# Fitting a minibinder to a tail fiber assembly protein

How can a small helical protein cover a surface that mixes oily patches, exposed backbone and charges of both signs? Nonpolar side chains need a close fit, while polar groups need partners to replace the water they lose. This site on a tail fiber assembly protein from Enterobacteriaceae poses both problems to a 93-residue minibinder. All structures and binding outcomes here are computed, not measured.

Target sequence: MSEYIYYNNSFYPLSEKNIYDAVNAWPESGVLVSQDVRDTFSVQFPEGKVLGTNSEGYPEWIDAPDVTHYEPVILAKEKKARLREQADGEISWLQDAVSENMATAEEISALSEWRKYRVLLMRVDINQAPDILWPTKPNT

Starting binder: DDEDDEDDEDDEDNEEFIRELAEELRELIEEFMEFARYYGEPADDLDEAQRLFVRKFYIIIKDKDDEEIIRALNLFKKAVYRAMRYIVERRRR

In silico complex, binder last:
Amino acid sequence: MSEYIYYNNSFYPLSEKNIYDAVNAWPESGVLVSQDVRDTFSVQFPEGKVLGTNSEGYPEWIDAPDVTHYEPVILAKEKKARLREQADGEISWLQDAVSENMATAEEISALSEWRKYRVLLMRVDINQAPDILWPTKPNT
Amino acid sequence: DDEDDEDDEDDEDNEEFIRELAEELRELIEEFMEFARYYGEPADDLDEAQRLFVRKFYIIIKDKDDEEIIRALNLFKKAVYRAMRYIVERRRR
């Protein structure tokens, strides 16, 4: 018999609680629901509806909220993470070259430019999306 | 002769860093799930994705050393960001 805890618009399987606990992902509250209830709300959403929670904590279909104002923020978060990954990679190998006394003058300069770029990148406020001024990447 | 003190300092720094990275990833996964649900993604896919995220997270932290954990959590975080981007871009087509 599969049973679930329903909390925060999500179903948490009791049969896997130990795995969720190990990563601190098990909810502190919620209501017990059956597999039949979970199956009812795990299908294609009715038109204009999404999964929500009624006043008693049980699943119900609610009107889909307007999320279009979040789209620029989501895209900015992904872009910032991708640009940071690139900067981290450039800094890592350039720092290795410096640490091994193998860096050229150009590589020493590039390390400084990438570090400055990363500082500016981390200061980007994604909540200003779509009106973000992204820092300019170093030329290499 | 105090050559051996490095290991204790490294362990403490890594544990705190891993804890912070893991917390950031958990928050990102919750944001992904809420966003995907509000965009009307099929509920069966969302339930499967949640279980896969939790199972992958568990495998990463269970038996790996700190360096492997850090690398794997960073790759996982990148994958979640790309999934969020995919949902937004798919809806625009």

Each trial makes replacements in the incumbent, the best binder so far, and is judged against it.

## Trial 1: Glu6→Leu + Val88→Ile

What does this pair do to the modelled strength of the complex?

Prediction: Nothing notable. Like valine, isoleucine in the binder's third helix rests against target Glu71, Ile74 and Leu75, so its extra carbon finds no new partner. Binder position 6 makes no lasting contact either way. The starting design remains the incumbent.

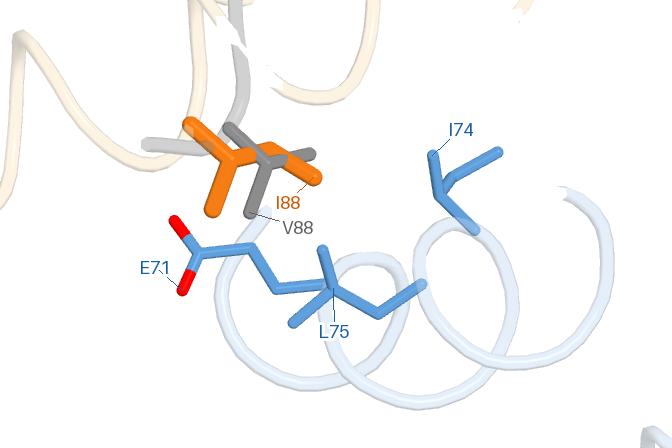
Val88→Ile beside target Glu71, Ile74 and Leu75, with the old side chain gray, the new one orange and target residues blue. Only one of the repeated predictions is pictured each time, with dashes for its possible hydrogen bonds; only those that persist from model to model count as bonds in the text.

## Trial 2: Phe17→Gln + Arg92→Lys

Are these replacements predicted to make the binder stickier?

Prediction: Yes, likely stickier. Binder position 17, in the first helix, has no steady contact before or after, and Lys92 gives up arginine's salt bridge to target Glu71. These contacts do not explain the gain. Both replacements carry forward.

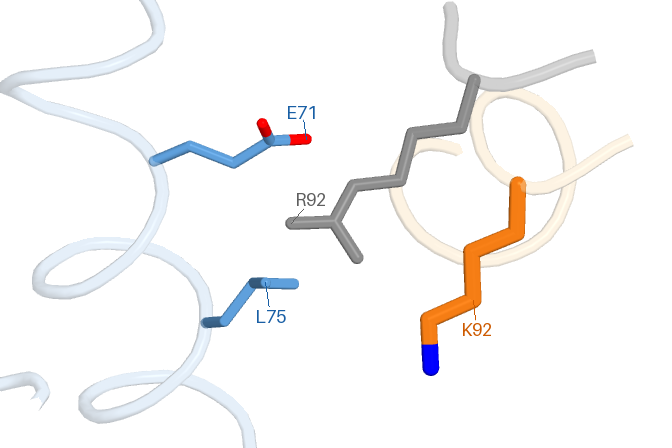
Arg92→Lys with target Glu71 and Leu75.

## Trial 3: Glu31→Gln + Arg85→Tyr

Does this variant gain or lose computed affinity?

Prediction: It loses affinity. Neutral Gln31 in the first helix forfeits the salt bridge to target Lys77. Binder position 85 moves from target Glu78 to Leu75, and binder Tyr81 leaves target Ala81. Poorer charge matching may be responsible. The incumbent stays.

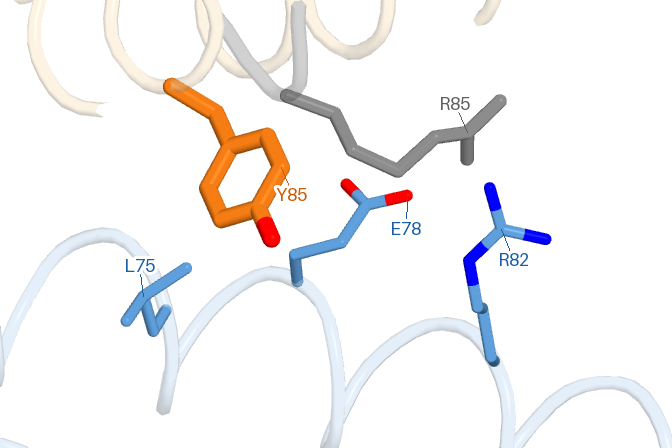
Arg85→Tyr with target Leu75, Glu78 and Arg82.

## Trial 4: Phe57→Ala + Arg91→Asn

Is this variant expected to bind worse?

Prediction: Yes, far worse. Ala57 in the second helix still touches target Val23, but offers much less nonpolar surface than a ring. Binder Asn91 loses arginine's salt bridge to target Glu71, and binder Arg26 and Arg37 lose hydrogen bonds to the target backbone. Either replacement could be responsible, and neither is kept.

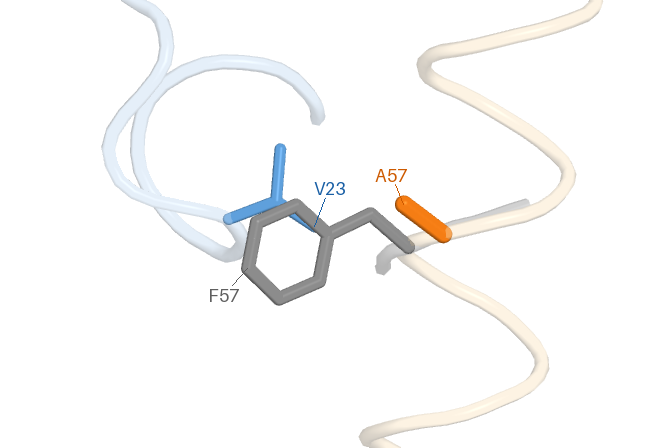
Phe57→Ala with target Val23.

## Trial 5: Asp2→Trp + Arg26→Glu

Put plainly, does this pair help or harm predicted binding?

Prediction: It harms it greatly. Arg26 in the first helix donates hydrogen bonds to the backbone of target Val23 and Asn24. Glutamate's carboxylate cannot, and the contact disappears. That is the likelier cause, since binder loop position 2 never engages the target. The incumbent stands.

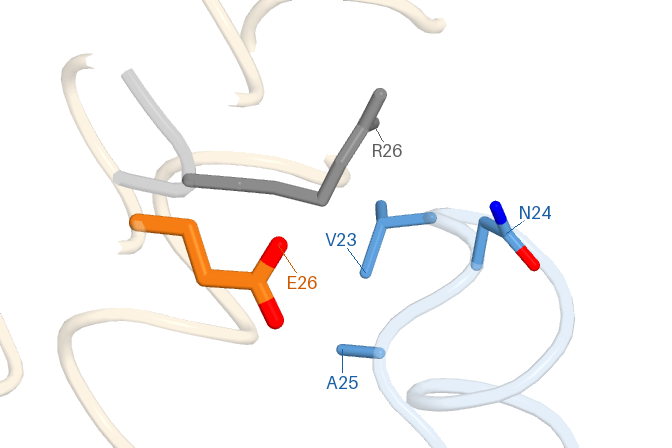
Arg26→Glu with target Val23, Asn24 and Ala25.

## Trial 6: Glu3→Asn + Asp47→Glu

Could these replacements give the target a stronger modelled partner than the incumbent?

Prediction: No, an equivalent one. Glu47 in the second helix preserves the salt bridge to target Arg38, though not aspartate's packing, suggesting that charge matters more than length here. Binder position 3 stays out of contact. Neither is adopted.

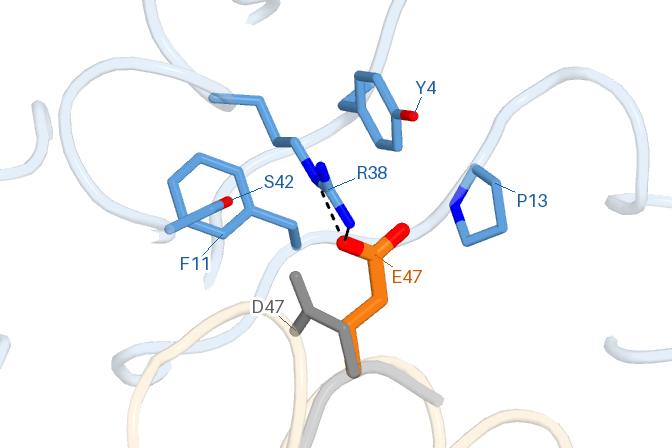
Asp47→Glu with target Arg38 and neighbors including Phe11 and Ser42.

## Trial 7: Arg37→Gln + Arg51→Trp

What happens to the computed strength of the complex?

Prediction: It falls sharply. In the incumbent, binder Arg37 hydrogen-bonds to the backbone of target Leu51, and binder Arg51 forms a salt bridge with target Glu16, which tryptophan cannot reproduce. The variant cannot be placed reliably, so its contacts are unknown. It is set aside.

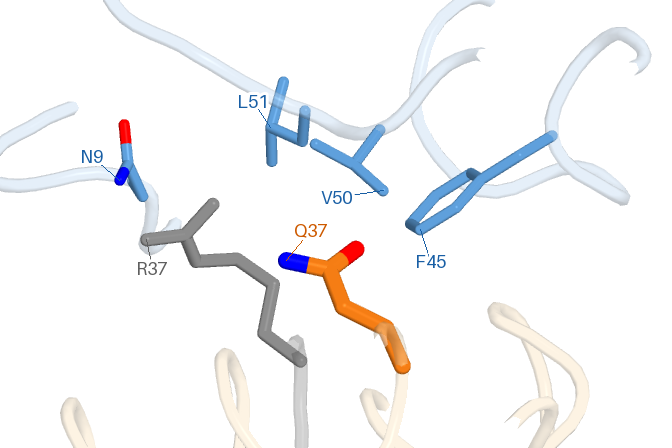
Arg37→Gln with target Asn9, Phe45, Val50 and Leu51.

## Trial 8: Arg26→Asn + Arg51→Trp

Is this pair expected to make the binder stickier?

Prediction: No, likely far less sticky. Again, no dependable binding arrangement emerges. The shared tryptophan casts suspicion on losing the charge opposite target Glu16, although binder Asn26 may also be too short to reach the backbone of target Val23. The incumbent holds.

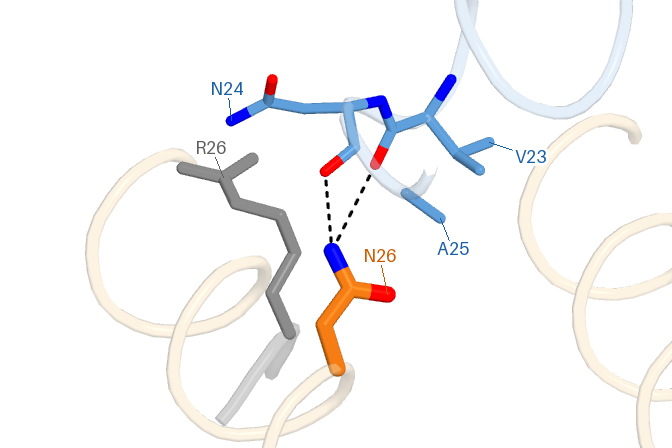
Arg26→Asn with target Val23, Asn24 and Ala25.

## Trial 9: Arg37→Ile + Pro42→His

Does predicted affinity rise or fall?

Prediction: It falls steeply, and the binder's placement becomes uncertain. Isoleucine's side chain cannot hydrogen-bond to target Leu51 as arginine's can. Binder Pro42 has no steady target contact, but may shape the loop between the first two helices. The two effects cannot be separated, and both replacements are dropped.

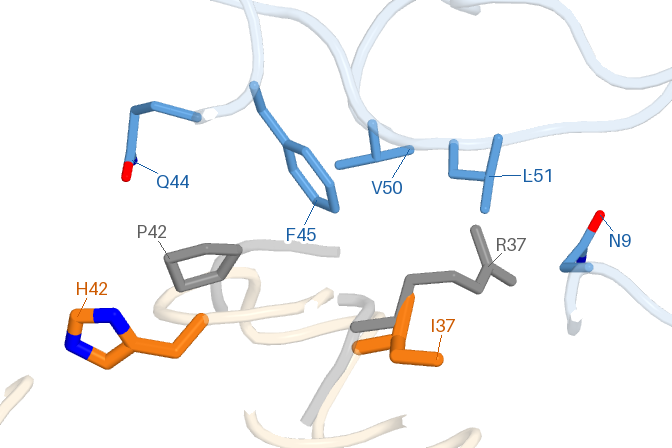
Arg37→Ile + Pro42→His laid onto the earlier design's pose, with target Asn9, Gln44, Phe45, Val50 and Leu51.

## Trial 10: Phe57→Ile + Met84→His

Is this variant predicted to bind worse?

Prediction: Yes, much worse. Binder Ile57 still meets target Val23, but a branched chain may fit less well than a ring. His84 in the third helix only grazes target Ile74, where methionine has no steady contact. Binder Arg37 also shifts its hydrogen bond from target Leu51 to Asn9. The incumbent remains.

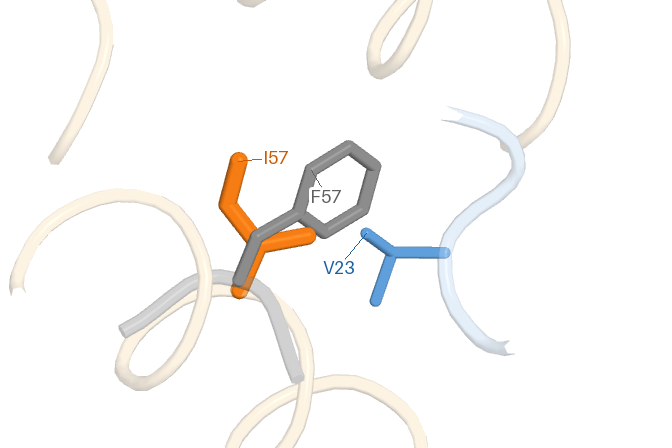
Phe57→Ile with target Val23.

## Trial 11: Glu6→Asn + Arg85→Tyr

Do these replacements help or harm modelled binding?

Prediction: They harm it. Binder Tyr85 lies against target Leu75 as well as Glu78, while binder position 6 remains unengaged. Both tyrosine variants fare worse, suggesting that arginine's attraction to target Glu78 outweighs repulsion from target Arg82. Neither replacement is kept.

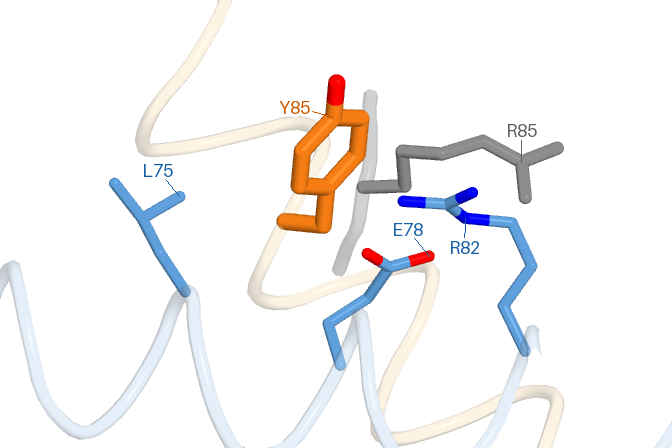
Arg85→Tyr with target Leu75, Glu78 and Arg82.

## Trial 12: Arg37→Asn + Lys78→Met

Does this pair offer the target a stronger predicted partner?

Prediction: Yes, a stronger one. Binder Asn37 keeps the backbone hydrogen bond to target Leu51 and now nestles against that residue. In the third helix, Met78 trades lysine's contact with target Glu85 for Ala81 and Arg82, whose hydrocarbon portions plausibly suit methionine. Either replacement may contribute, and both carry forward.

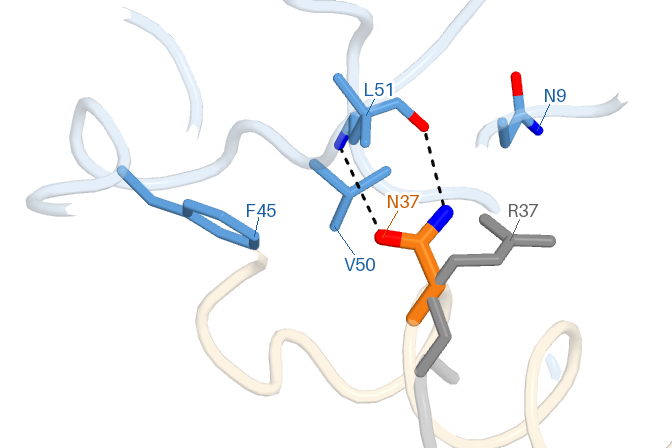
Arg37→Asn with target Asn9, Phe45, Val50 and Leu51.

## Trial 13: Leu21→Asp + Asn74→Arg

What do these replacements do to the complex's predicted strength?

Prediction: They weaken it severely, leaving no trustworthy placement. Neither original binder residue steadily touches the target, so contacts offer no explanation. Exchanging leucine for a charge in the first helix might disturb the binder's own fold. The incumbent stays.

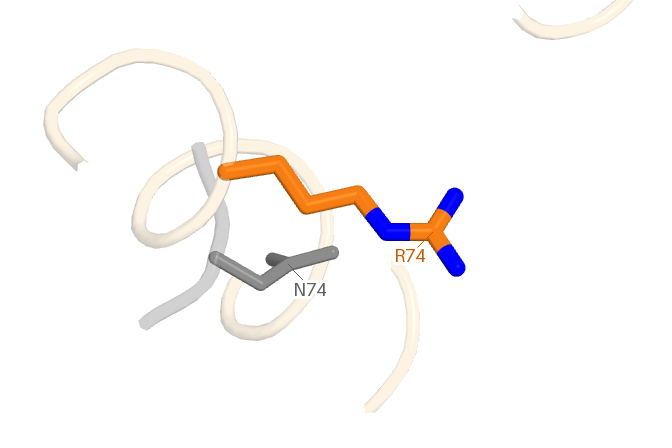
Asn74→Arg laid onto the earlier design's pose, with no target residue close enough to draw.

## Trial 14: Glu31→Asp + Asn37→Gln

Is the binder expected to become stickier?

Prediction: No, likely much less sticky. Yet binder Asp31 retains the salt bridge to target Lys77, and binder Gln37 keeps the bond to target Leu51 while also reaching Phe45 and Val50. Binder Tyr39 leaves target Val67, but the contacts do not clearly explain so large a drop. Neither replacement is adopted.

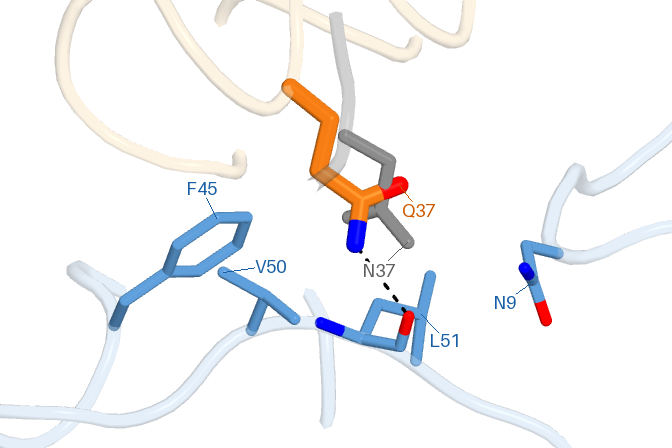
Asn37→Gln with target Asn9, Phe45, Val50 and Leu51.

## Trial 15: Asp13→Glu + Ala43→Leu

Does this variant gain or lose modelled affinity?

Prediction: It gains affinity. In the second helix, Ala43 touches target Ser42 and Phe45, whereas leucine spans Phe11, Arg38, Phe41 and Ser42. Filling this partly aromatic patch is the likelier cause, as binder position 13 has no steady contact in either form, but it is not tested alone. Both carry forward.

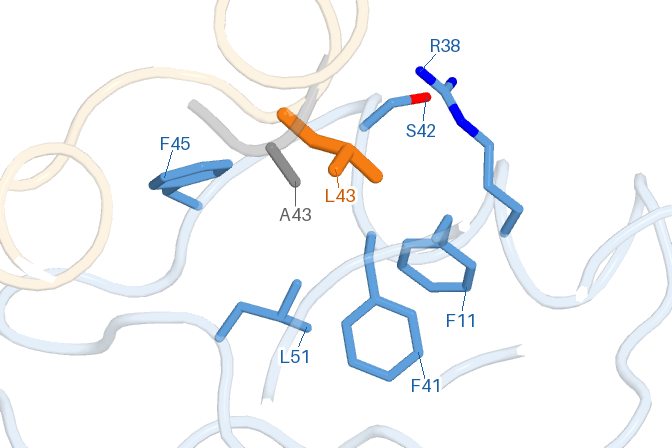
Ala43→Leu with target residues including Phe11, Arg38, Phe41 and Ser42.

## Trial 16: Glu20→Ala + Arg51→Leu

Is this variant expected to bind worse?

Prediction: Yes, far worse, with no reliable arrangement on the target. Leucine cannot replace binder Arg51's salt bridge to target Glu16, while binder Glu20 has no steady contact to lose. Every variant lacking Arg51 behaves this way, which implicates that arginine without isolating it. The incumbent stands.

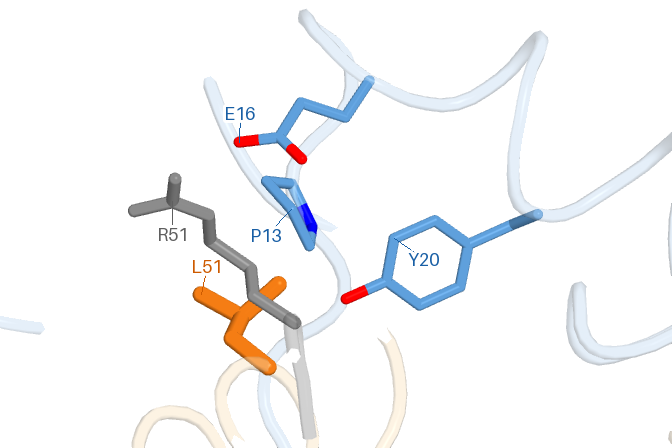
Arg51→Leu laid onto the earlier design's pose, with target Pro13, Glu16 and Tyr20.

## What this target wants

The best design carries Phe17→Gln + Arg92→Lys, Arg37→Asn + Lys78→Met, and Asp13→Glu + Ala43→Leu. It is predicted to bind far better than the start, through a confidently modelled interface.

Final binder: DDEDDEDDEDDEENEEQIRELAEELRELIEEFMEFANYYGEPLDDLDEAQRLFVRKFYIIIKDKDDEEIIRALNLFKMAVYRAMRYIVERRKR

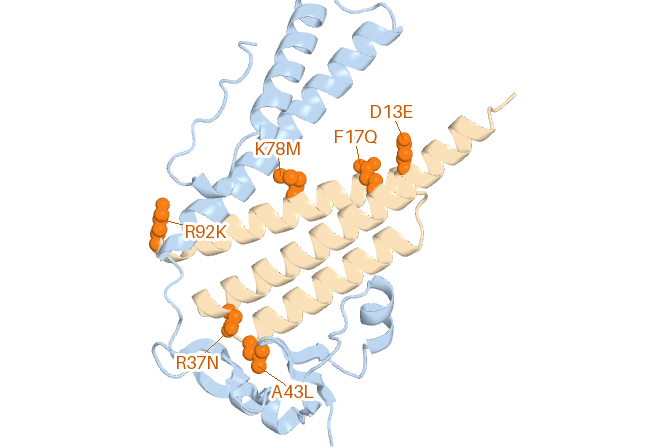
The final complex, with the target pale blue, the binder pale orange and side chains that differ from the start as orange spheres.

The predictions favor complementary charges: binder Arg51 opposite target Glu16, acids at binder positions 44 and 47 opposite target Arg38, and binder Glu31, Arg85 and Arg91 opposite target Lys77, Glu78 and Glu71, respectively. They also favor hydrogen-bond donors for exposed backbone, with long binder Arg26 reaching target Val23 and compact binder Asn37 meeting target Leu51.

For packing, they favor substantial nonpolar side chains: binder Leu43 against target Phe11 and Phe41, binder Phe57 over target Val23, and binder Met78 beside target Ala81. Binder Tyr38, Tyr39, Gln50, Val54 and Tyr81 also line the interface, though alternatives are untested. Binder position 88 appears to accept valine or isoleucine.

Because replacements come in pairs, these preferences are inferences. The predictions argue against removing binder Arg26 or Arg51, shrinking Phe57, placing tyrosine at position 85 or putting a charge at position 21. They also caution against assuming that a conservative replacement is harmless or that added contacts make a better design.